Substitutions in a minibinder against a bacterial ABC transporter

The target is a bacterial ABC transporter, or possibly one domain of it, from a family that uses ATP to drive transport across membranes.

Target sequence: MLRASSLSRSYNIGVSRLSVLRELNLNIKRQEKLFLRGASGAGKSTLLYTLAGLERPDSGSVEIDGKSLYALSHTEQTKFRNTKIGYVFQNYFLLPDLNAVENVVIPSLISGSKDNKERAIEILTKVGLGNRLRHRPSELSGGEQQRVAIARALINDPEIVFADEPTGNLDSSTGGELIETLMKLVDENKKTLIVVTHDAKLAELGDRELLLADGRIMD

The starting design is a helical minibinder of 93 residues: SKEEFREIAINVYENFLEQVPVKILKGLFDEAIEDIRELREELSDSEEVVELADALIKIIEEYREKGASNEEILKEFMKKLREYFMKLLEEYR

Co-folded model of the target and the binder:
Amino acid sequence: MLRASSLSRSYNIGVSRLSVLRELNLNIKRQEKLFLRGASGAGKSTLLYTLAGLERPDSGSVEIDGKSLYALSHTEQTKFRNTKIGYVFQNYFLLPDLNAVENVVIPSLISGSKDNKERAIEILTKVGLGNRLRHRPSELSGGEQQRVAIARALINDPEIVFADEPTGNLDSSTGGELIETLMKLVDENKKTLIVVTHDAKLAELGDRELLLADGRIMD
Amino acid sequence: SKEEFREIAINVYENFLEQVPVKILKGLFDEAIEDIRELREELSDSEEVVELADALIKIIEEYREKGASNEEILKEFMKKLREYFMKLLEEYR
């Protein structure tokens, strides 16, 4: 499914350069539910976004479904992300004043798919929001907003879903229910999932748990 | 044409709603602005994209200068993007 080869990434901070990823290698199998854990500042989000095509590495490569992602043209990368990759962000990134259905359909509308509203309603119902279809983000709890974000991530039937601290803004009970819903939907569609989390209990739910430390995957 | 419109909309969505907000929250403002400039240049024949990109850069720069938090900057960024996507949705209502 995914192969990352010798990924390196550094940032300039003031007059210093901070190395965040250090020739990192990673393979992810199709249908695997992988949890990535590590201390704050260990590079978890940087790794996730580099794997997901959102943050180009300084060197190395990412291959998803046989495609070398950062070797594609910008237009091809954009289309690949829209059709093959789903994202769940800690901060939801829902468009304000658009209701749940409207937020979910946008990635599908712009790809030119048909029957987008019916599919959005179906997925929103599966995430438990069948009675919240016309609610705006300001009318939804954090857990409900994240369930809208999960539905949005799934609307284009992606091959792989990346989730960055999907429960980070939620209490443990609400977060536990949300992650179970996400994993169930991903598993039912036979898709691949990568989750970044600080929560060791959540990391035990996956097929594999990896620890990131000092820009490297630890054994 | 509808194909050209969709191509522009895909780029706005995938870059301004997913890629750039991540960098704003991480405080990587120079990288965020550069991403917006790259798309602006790539789609420079679209007045709509040029105007949106310039407005988004201005939001990042002005609120950063005011000492706004990363979350405040993202909030204003998202409000501006909402205007673009509300117009898109009018065609499908």

The site spans helices, strands and loops. It includes a nonpolar stretch of the target (Phe89, Phe93, Leu95, Ile106, Ile110), a polar helix face (His74, Thr78, Asn82) and a region around Tyr11, Thr46 and Glu55. The binder meets it mainly through its first and fourth helices. All structures and outcomes described here are predictions from a structural model, unverified by experiment.

The first round tests E14Q. The binder's Glu14 lies against target Thr78, Arg81 and Asn82, hydrogen bonding to Asn82. Against the starting design, E14Q is predicted to leave binding about unchanged, so the start remains the current lead. Glutamine bonds to Arg81 instead, probably an even trade.

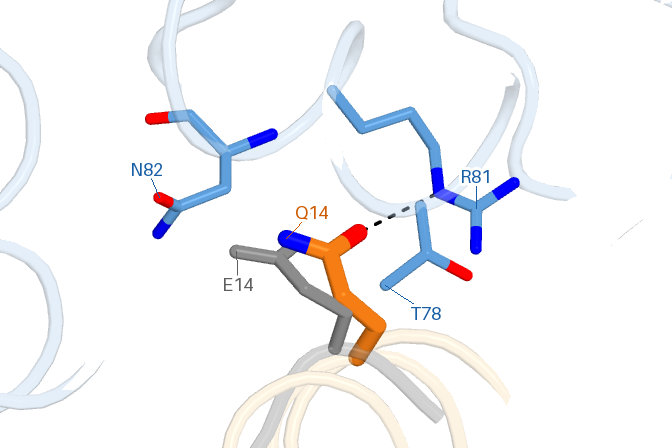
E14Q near target Thr78, Arg81 and Asn82, with the old side chain gray, the new one orange and target residues blue. Each close-up shows one of several predicted models, with close polar atoms joined by dashes; only those that persist from model to model count as bonds in the text.

Round two makes M86Q in the fourth helix, where methionine only grazes target Leu98. With M86Q, modelled binding appears unaffected. Glutamine rests against Leu98, but the binder's Lys26 loses hydrogen bonds elsewhere, and the substitution is not kept.

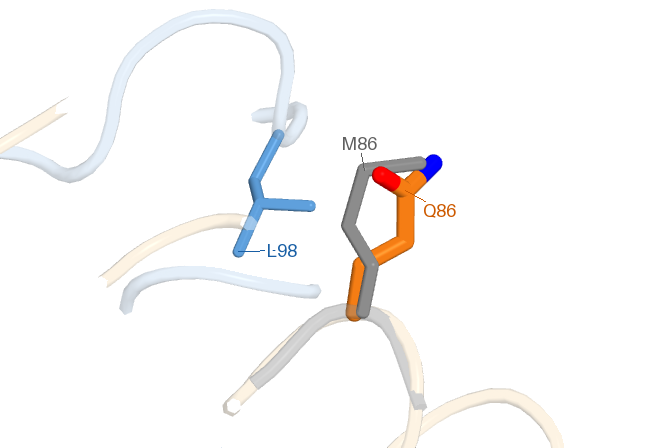
M86Q beside target Leu98.

Round three combines N11D+Y13F. The binder's Asn11 hydrogen bonds to target Thr78, while Tyr13 covers target Ile106, Pro107 and Ile110. The predicted verdict is an impaired binder, and the pair is dropped. Aspartate bonds to both His74 and Thr78, and phenylalanine exchanges Ile110 for Arg152. The new charge or the missing hydroxyl could be costly, but the two cannot be separated.

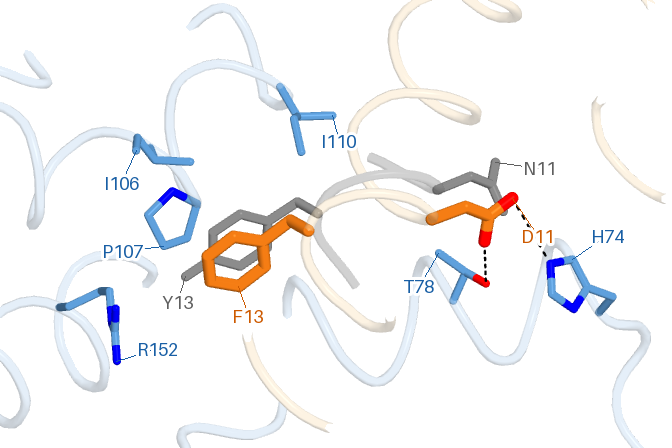
N11D+Y13F among target His74, Thr78, Ile106, Pro107, Ile110 and Arg152.

Round four tries L39I in the second helix, where leucine brushes target His74. Predicted binding resembles that of the current lead, which stays. Isoleucine makes no lasting contact with the target, suggesting that this position contributes little.

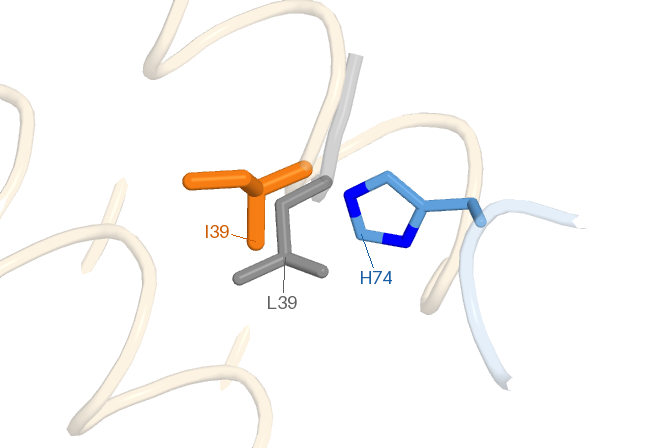
L39I near target His74.

Round five makes M78F. The binder's Met78 sits on Phe93 and Leu95 in a nonpolar target loop. M78F likely favors complex formation and becomes the current lead. Phenylalanine packs against Phe93, with no added partner to explain the gain. A rigid aromatic ring may simply suit that surface better than a flexible methionine.

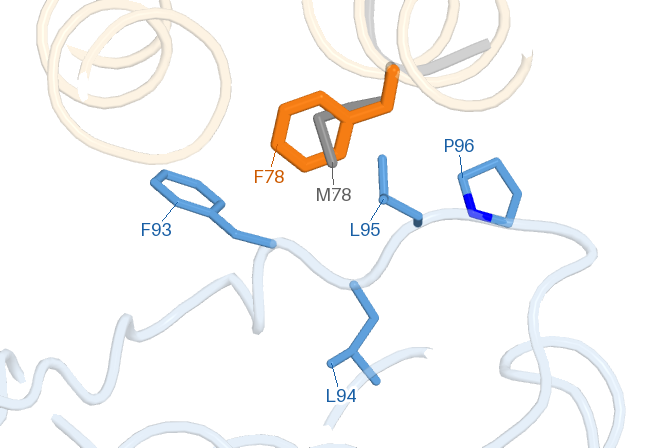
M78F against target Phe93, Leu94, Leu95 and Pro96.

Round six tests K26Y. The binder's Lys26 hydrogen bonds to target Tyr11 and Thr46, lies along Ser45 and Tyr49, and forms a salt bridge with Glu55. The substitution sharply reduces predicted affinity and is discarded. Tyrosine makes only glancing contact with target Ser45 and Asp164. The likely cause is that a stiff, neutral ring cannot replace a flexible side chain whose amine both donates hydrogen bonds and pairs with an acid.

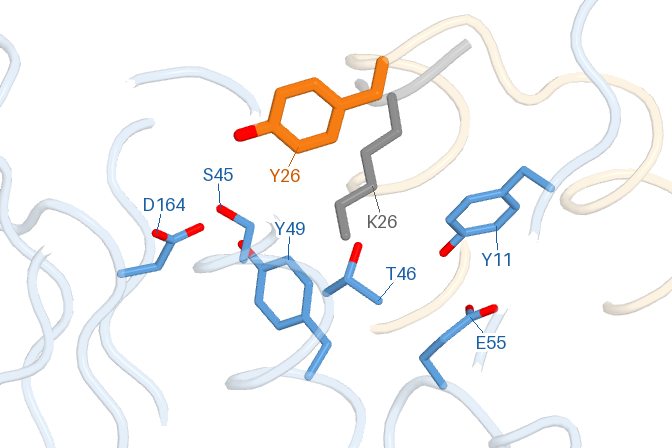
K26Y with target Tyr11, Ser45, Thr46, Tyr49, Glu55 and Asp164.

Round seven reverses a charge with E18K, where glutamate lies across target Tyr87 and Phe89. Against the current lead, E18K is predicted to give a comparable binder, and it is not adopted. Lysine keeps both aromatic partners and adds Leu54. The aliphatic stem common to both side chains probably matters more than the charge at the tip.

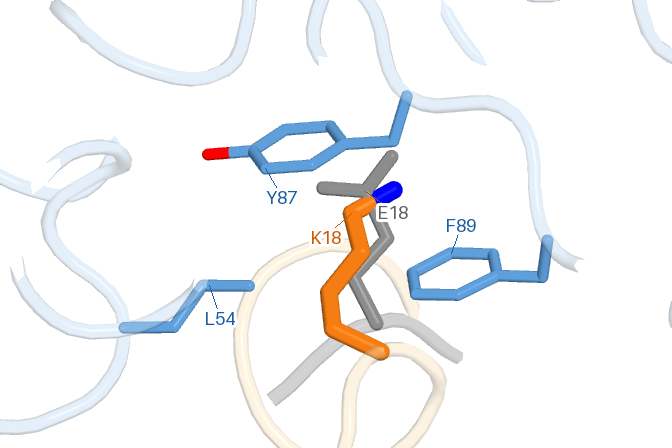
E18K beside target Leu54, Tyr87 and Phe89.

Round eight makes V22M. The binder's Val22 nestles among target Tyr49, Glu55, Phe89 and Phe93. In the presence of V22M, modelled binding appears greatly diminished, so valine stays. Methionine retains only Tyr49 and picks up Leu54. Farther along the helix, the binder's Ala9 and Tyr13 lose target Ile110, while its Glu31 comes close to the like-charged target Glu55. The longer side chain seems not to fit this recess and may unseat the helix.

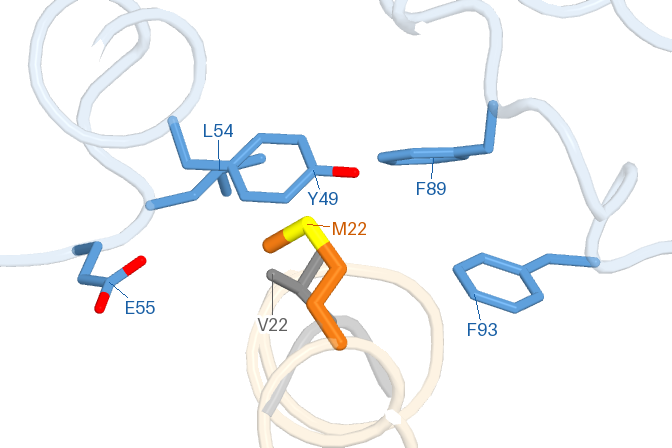
V22M among target Tyr49, Leu54, Glu55, Phe89 and Phe93.

Round nine pairs N11M+R82S. The binder's Asn11 hydrogen bonds to target Thr78, and its Arg82 runs along target Leu95, Pro96 and Asp97, forming a salt bridge with the aspartate. The computed verdict is an improved binder, and both substitutions enter the current lead. Methionine packs against His74 and Thr78. Serine hydrogen bonds to the backbone of Asp97, which the binder's Met86 now also reaches. Added nonpolar contact or a closer approach to the loop could explain the gain, but neither substitution is tested alone.

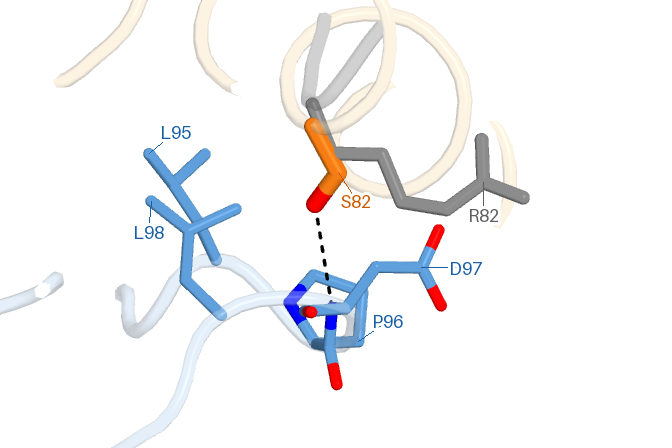
R82S along target Leu95, Pro96, Asp97 and Leu98.

Round ten tries L17A, at a leucine in contact with target Leu95. Predicted binding surpasses that of the current lead, and L17A is carried forward. Alanine scarcely reaches target Phe93, but the binder's Arg6, Ile10 and Met11 gain target Leu109, Pro107 and Thr75 respectively, while some contacts with His74 and Arg81 fall away. Removing bulk may let the first helix settle differently, an effect that the position's own contacts would not reveal.

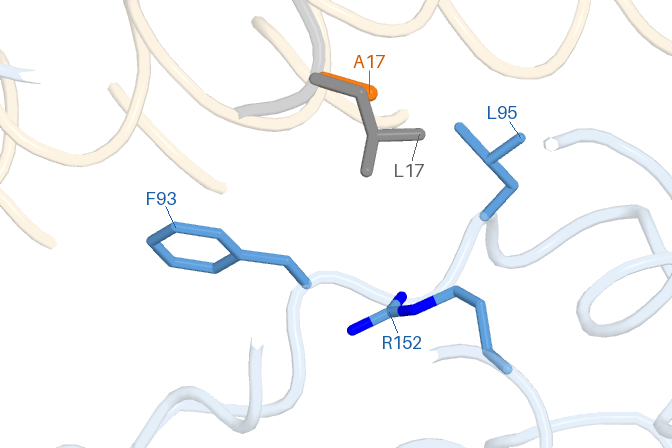
L17A near target Phe93, Leu95 and Arg152.

Round eleven makes A9G, where alanine only skims target Leu109. A9G likely leaves complex formation unaffected and is not kept. Glycine is just as marginal, lying near Ile110, so the methyl group seems to add little.

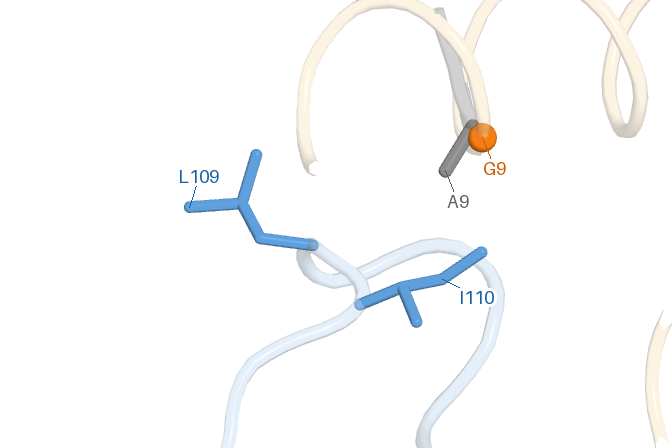
A9G near target Leu109 and Ile110.

Round twelve combines R6D+L89F. The binder's Arg6 rests on target Leu109, Ile110 and Gly112, and its Leu89 on target Leu98, Glu102 and Ile106. The pair is about neutral for predicted affinity, and the current lead stands. Aspartate hydrogen bonds to Ser111 and the backbone of Ile110, while phenylalanine extends to Val105. These extra contacts bring no evident benefit.

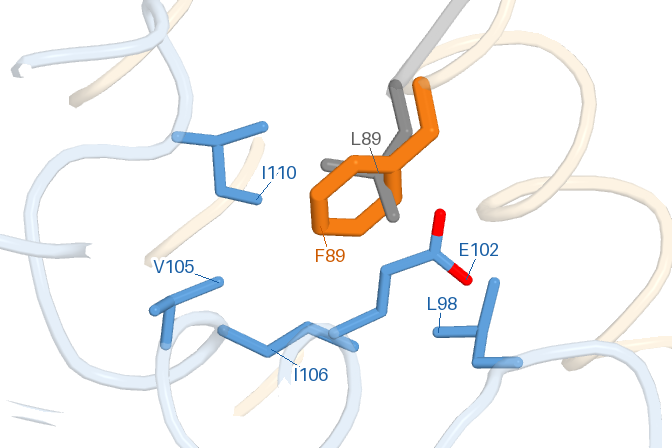
L89F with target Leu98, Glu102, Val105, Ile106 and Ile110.

Round thirteen tests E7Q+R93A. The binder's Glu7 and Arg93 form salt bridges with target Lys79 and Glu102 respectively. The pair is predicted to leave the binder much as it was, and is not adopted. Neither replacement keeps a stable contact with the target. These bridges lie toward the binder's ends, where competition from water may make them worth little.

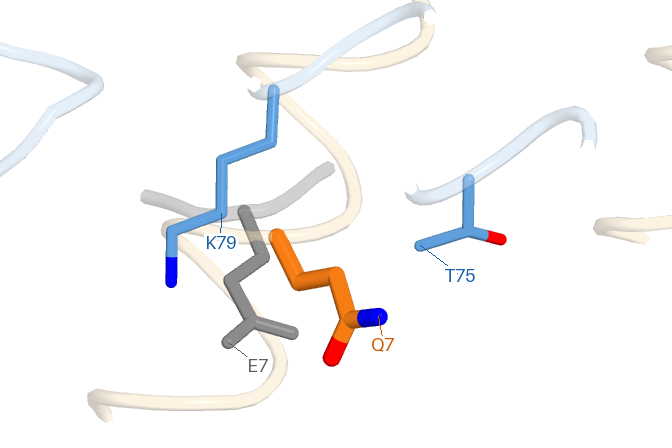
E7Q near target Thr75 and Lys79.

Round fourteen makes E14V, at the glutamate that touches target Thr78 and hydrogen bonds to target Asn82. Modelled binding appears unaffected, so the current lead is retained. Valine touches both residues without the hydrogen bond. Together with E14Q, this suggests that neither the charge nor that bond is essential.

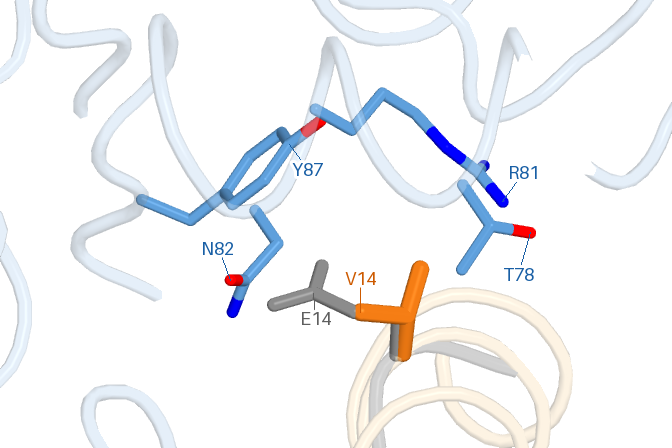
E14V with target Thr78, Arg81, Asn82 and Tyr87.

Round fifteen pairs Y13H+F78W. The binder's Tyr13 lies on target Ile106 and Pro107, and its Phe78 now touches target Phe93 and Leu95. The predicted verdict is a severely impaired binder, and both are dropped. Histidine keeps tyrosine's partners, while tryptophan adds Leu94 and Pro96 and bonds to the Leu94 backbone, so the contacts do not explain the loss. A more polar ring on a nonpolar patch, or crowding by the indole, might be responsible.

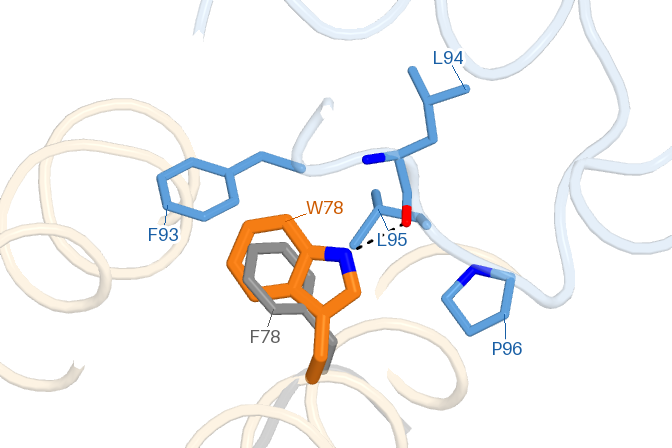
F78W against target Phe93, Leu94, Leu95 and Pro96.

Round sixteen tries F85Y, where phenylalanine spans target Leu95 and Ile106. Computed binding is similar to that of the current lead, which stays. Tyrosine keeps the same partners, so the ring probably does the work and the hydroxyl is merely tolerated.

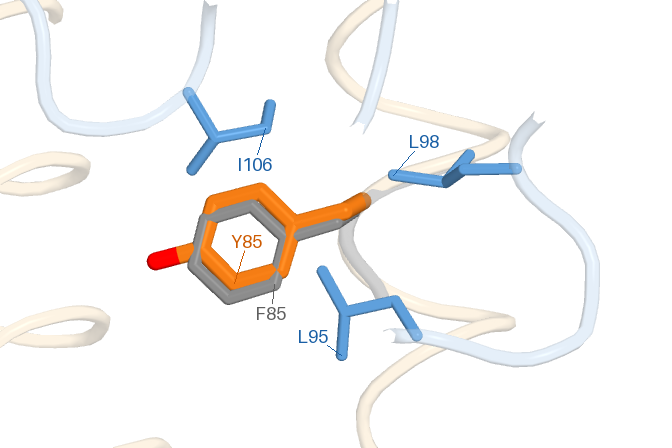
F85Y among target Leu95, Leu98 and Ile106.

Round seventeen tests L89F alone, at the leucine touching target Leu98, Glu102 and Ile106. L89F likely makes little difference to complex formation and is not kept. Phenylalanine covers the same residues. This suggests that R6D was also close to neutral in round twelve.

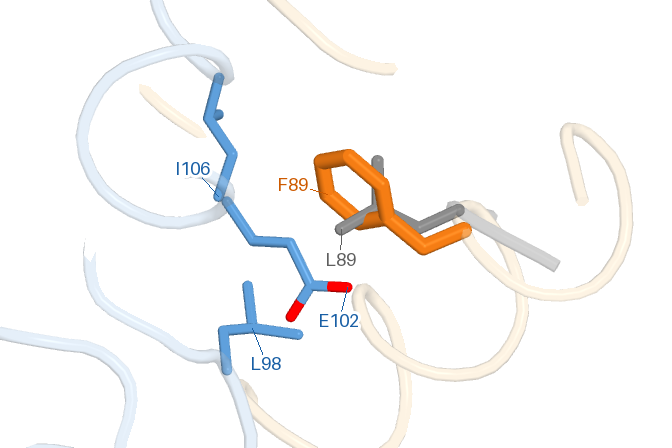
L89F beside target Leu98, Glu102 and Ile106.

The best design is the lead from round ten, carrying N11M+L17A+M78F+R82S. It is predicted to bind far better than the start, with a confidently modelled interface.

Final sequence: SKEEFREIAIMVYENFAEQVPVKILKGLFDEAIEDIRELREELSDSEEVVELADALIKIIEEYREKGASNEEILKEFFKKLSEYFMKLLEEYR

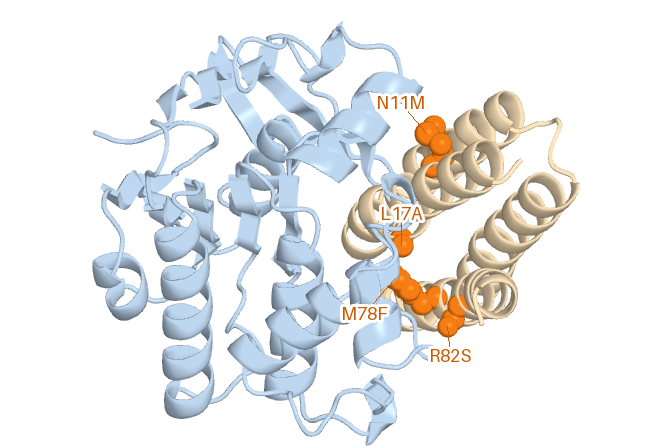
The final complex, with the target pale blue, the binder pale orange and side chains that differ from the start as orange spheres.

Against this target, the predictions favor a compact nonpolar side chain at binder position 22, between target Tyr49 and Phe89, and lysine at binder position 26 to engage target Tyr11, Thr46 and Glu55. Lengthening the first to methionine or swapping the second for tyrosine carries a large predicted cost. At the target's Phe93 to Asp97 loop, they favor phenylalanine at binder position 78 and a small residue at 17. Methionine at 11 and serine at 82 are supported as a pair.

Around target Ile106, the predictions accept phenylalanine or tyrosine at binder position 85 and leucine or phenylalanine at 89. Tyr13 is safest retained in the binder and tryptophan at 78 avoided, although these cautions rest only on paired substitutions. Binder positions 6, 7, 9, 14, 18, 39, 86 and 93 tolerate the changes tried. Overall, the predictions favor side chains sized to fit the nonpolar surface, and give little reward to additional contacts or peripheral salt bridges in themselves.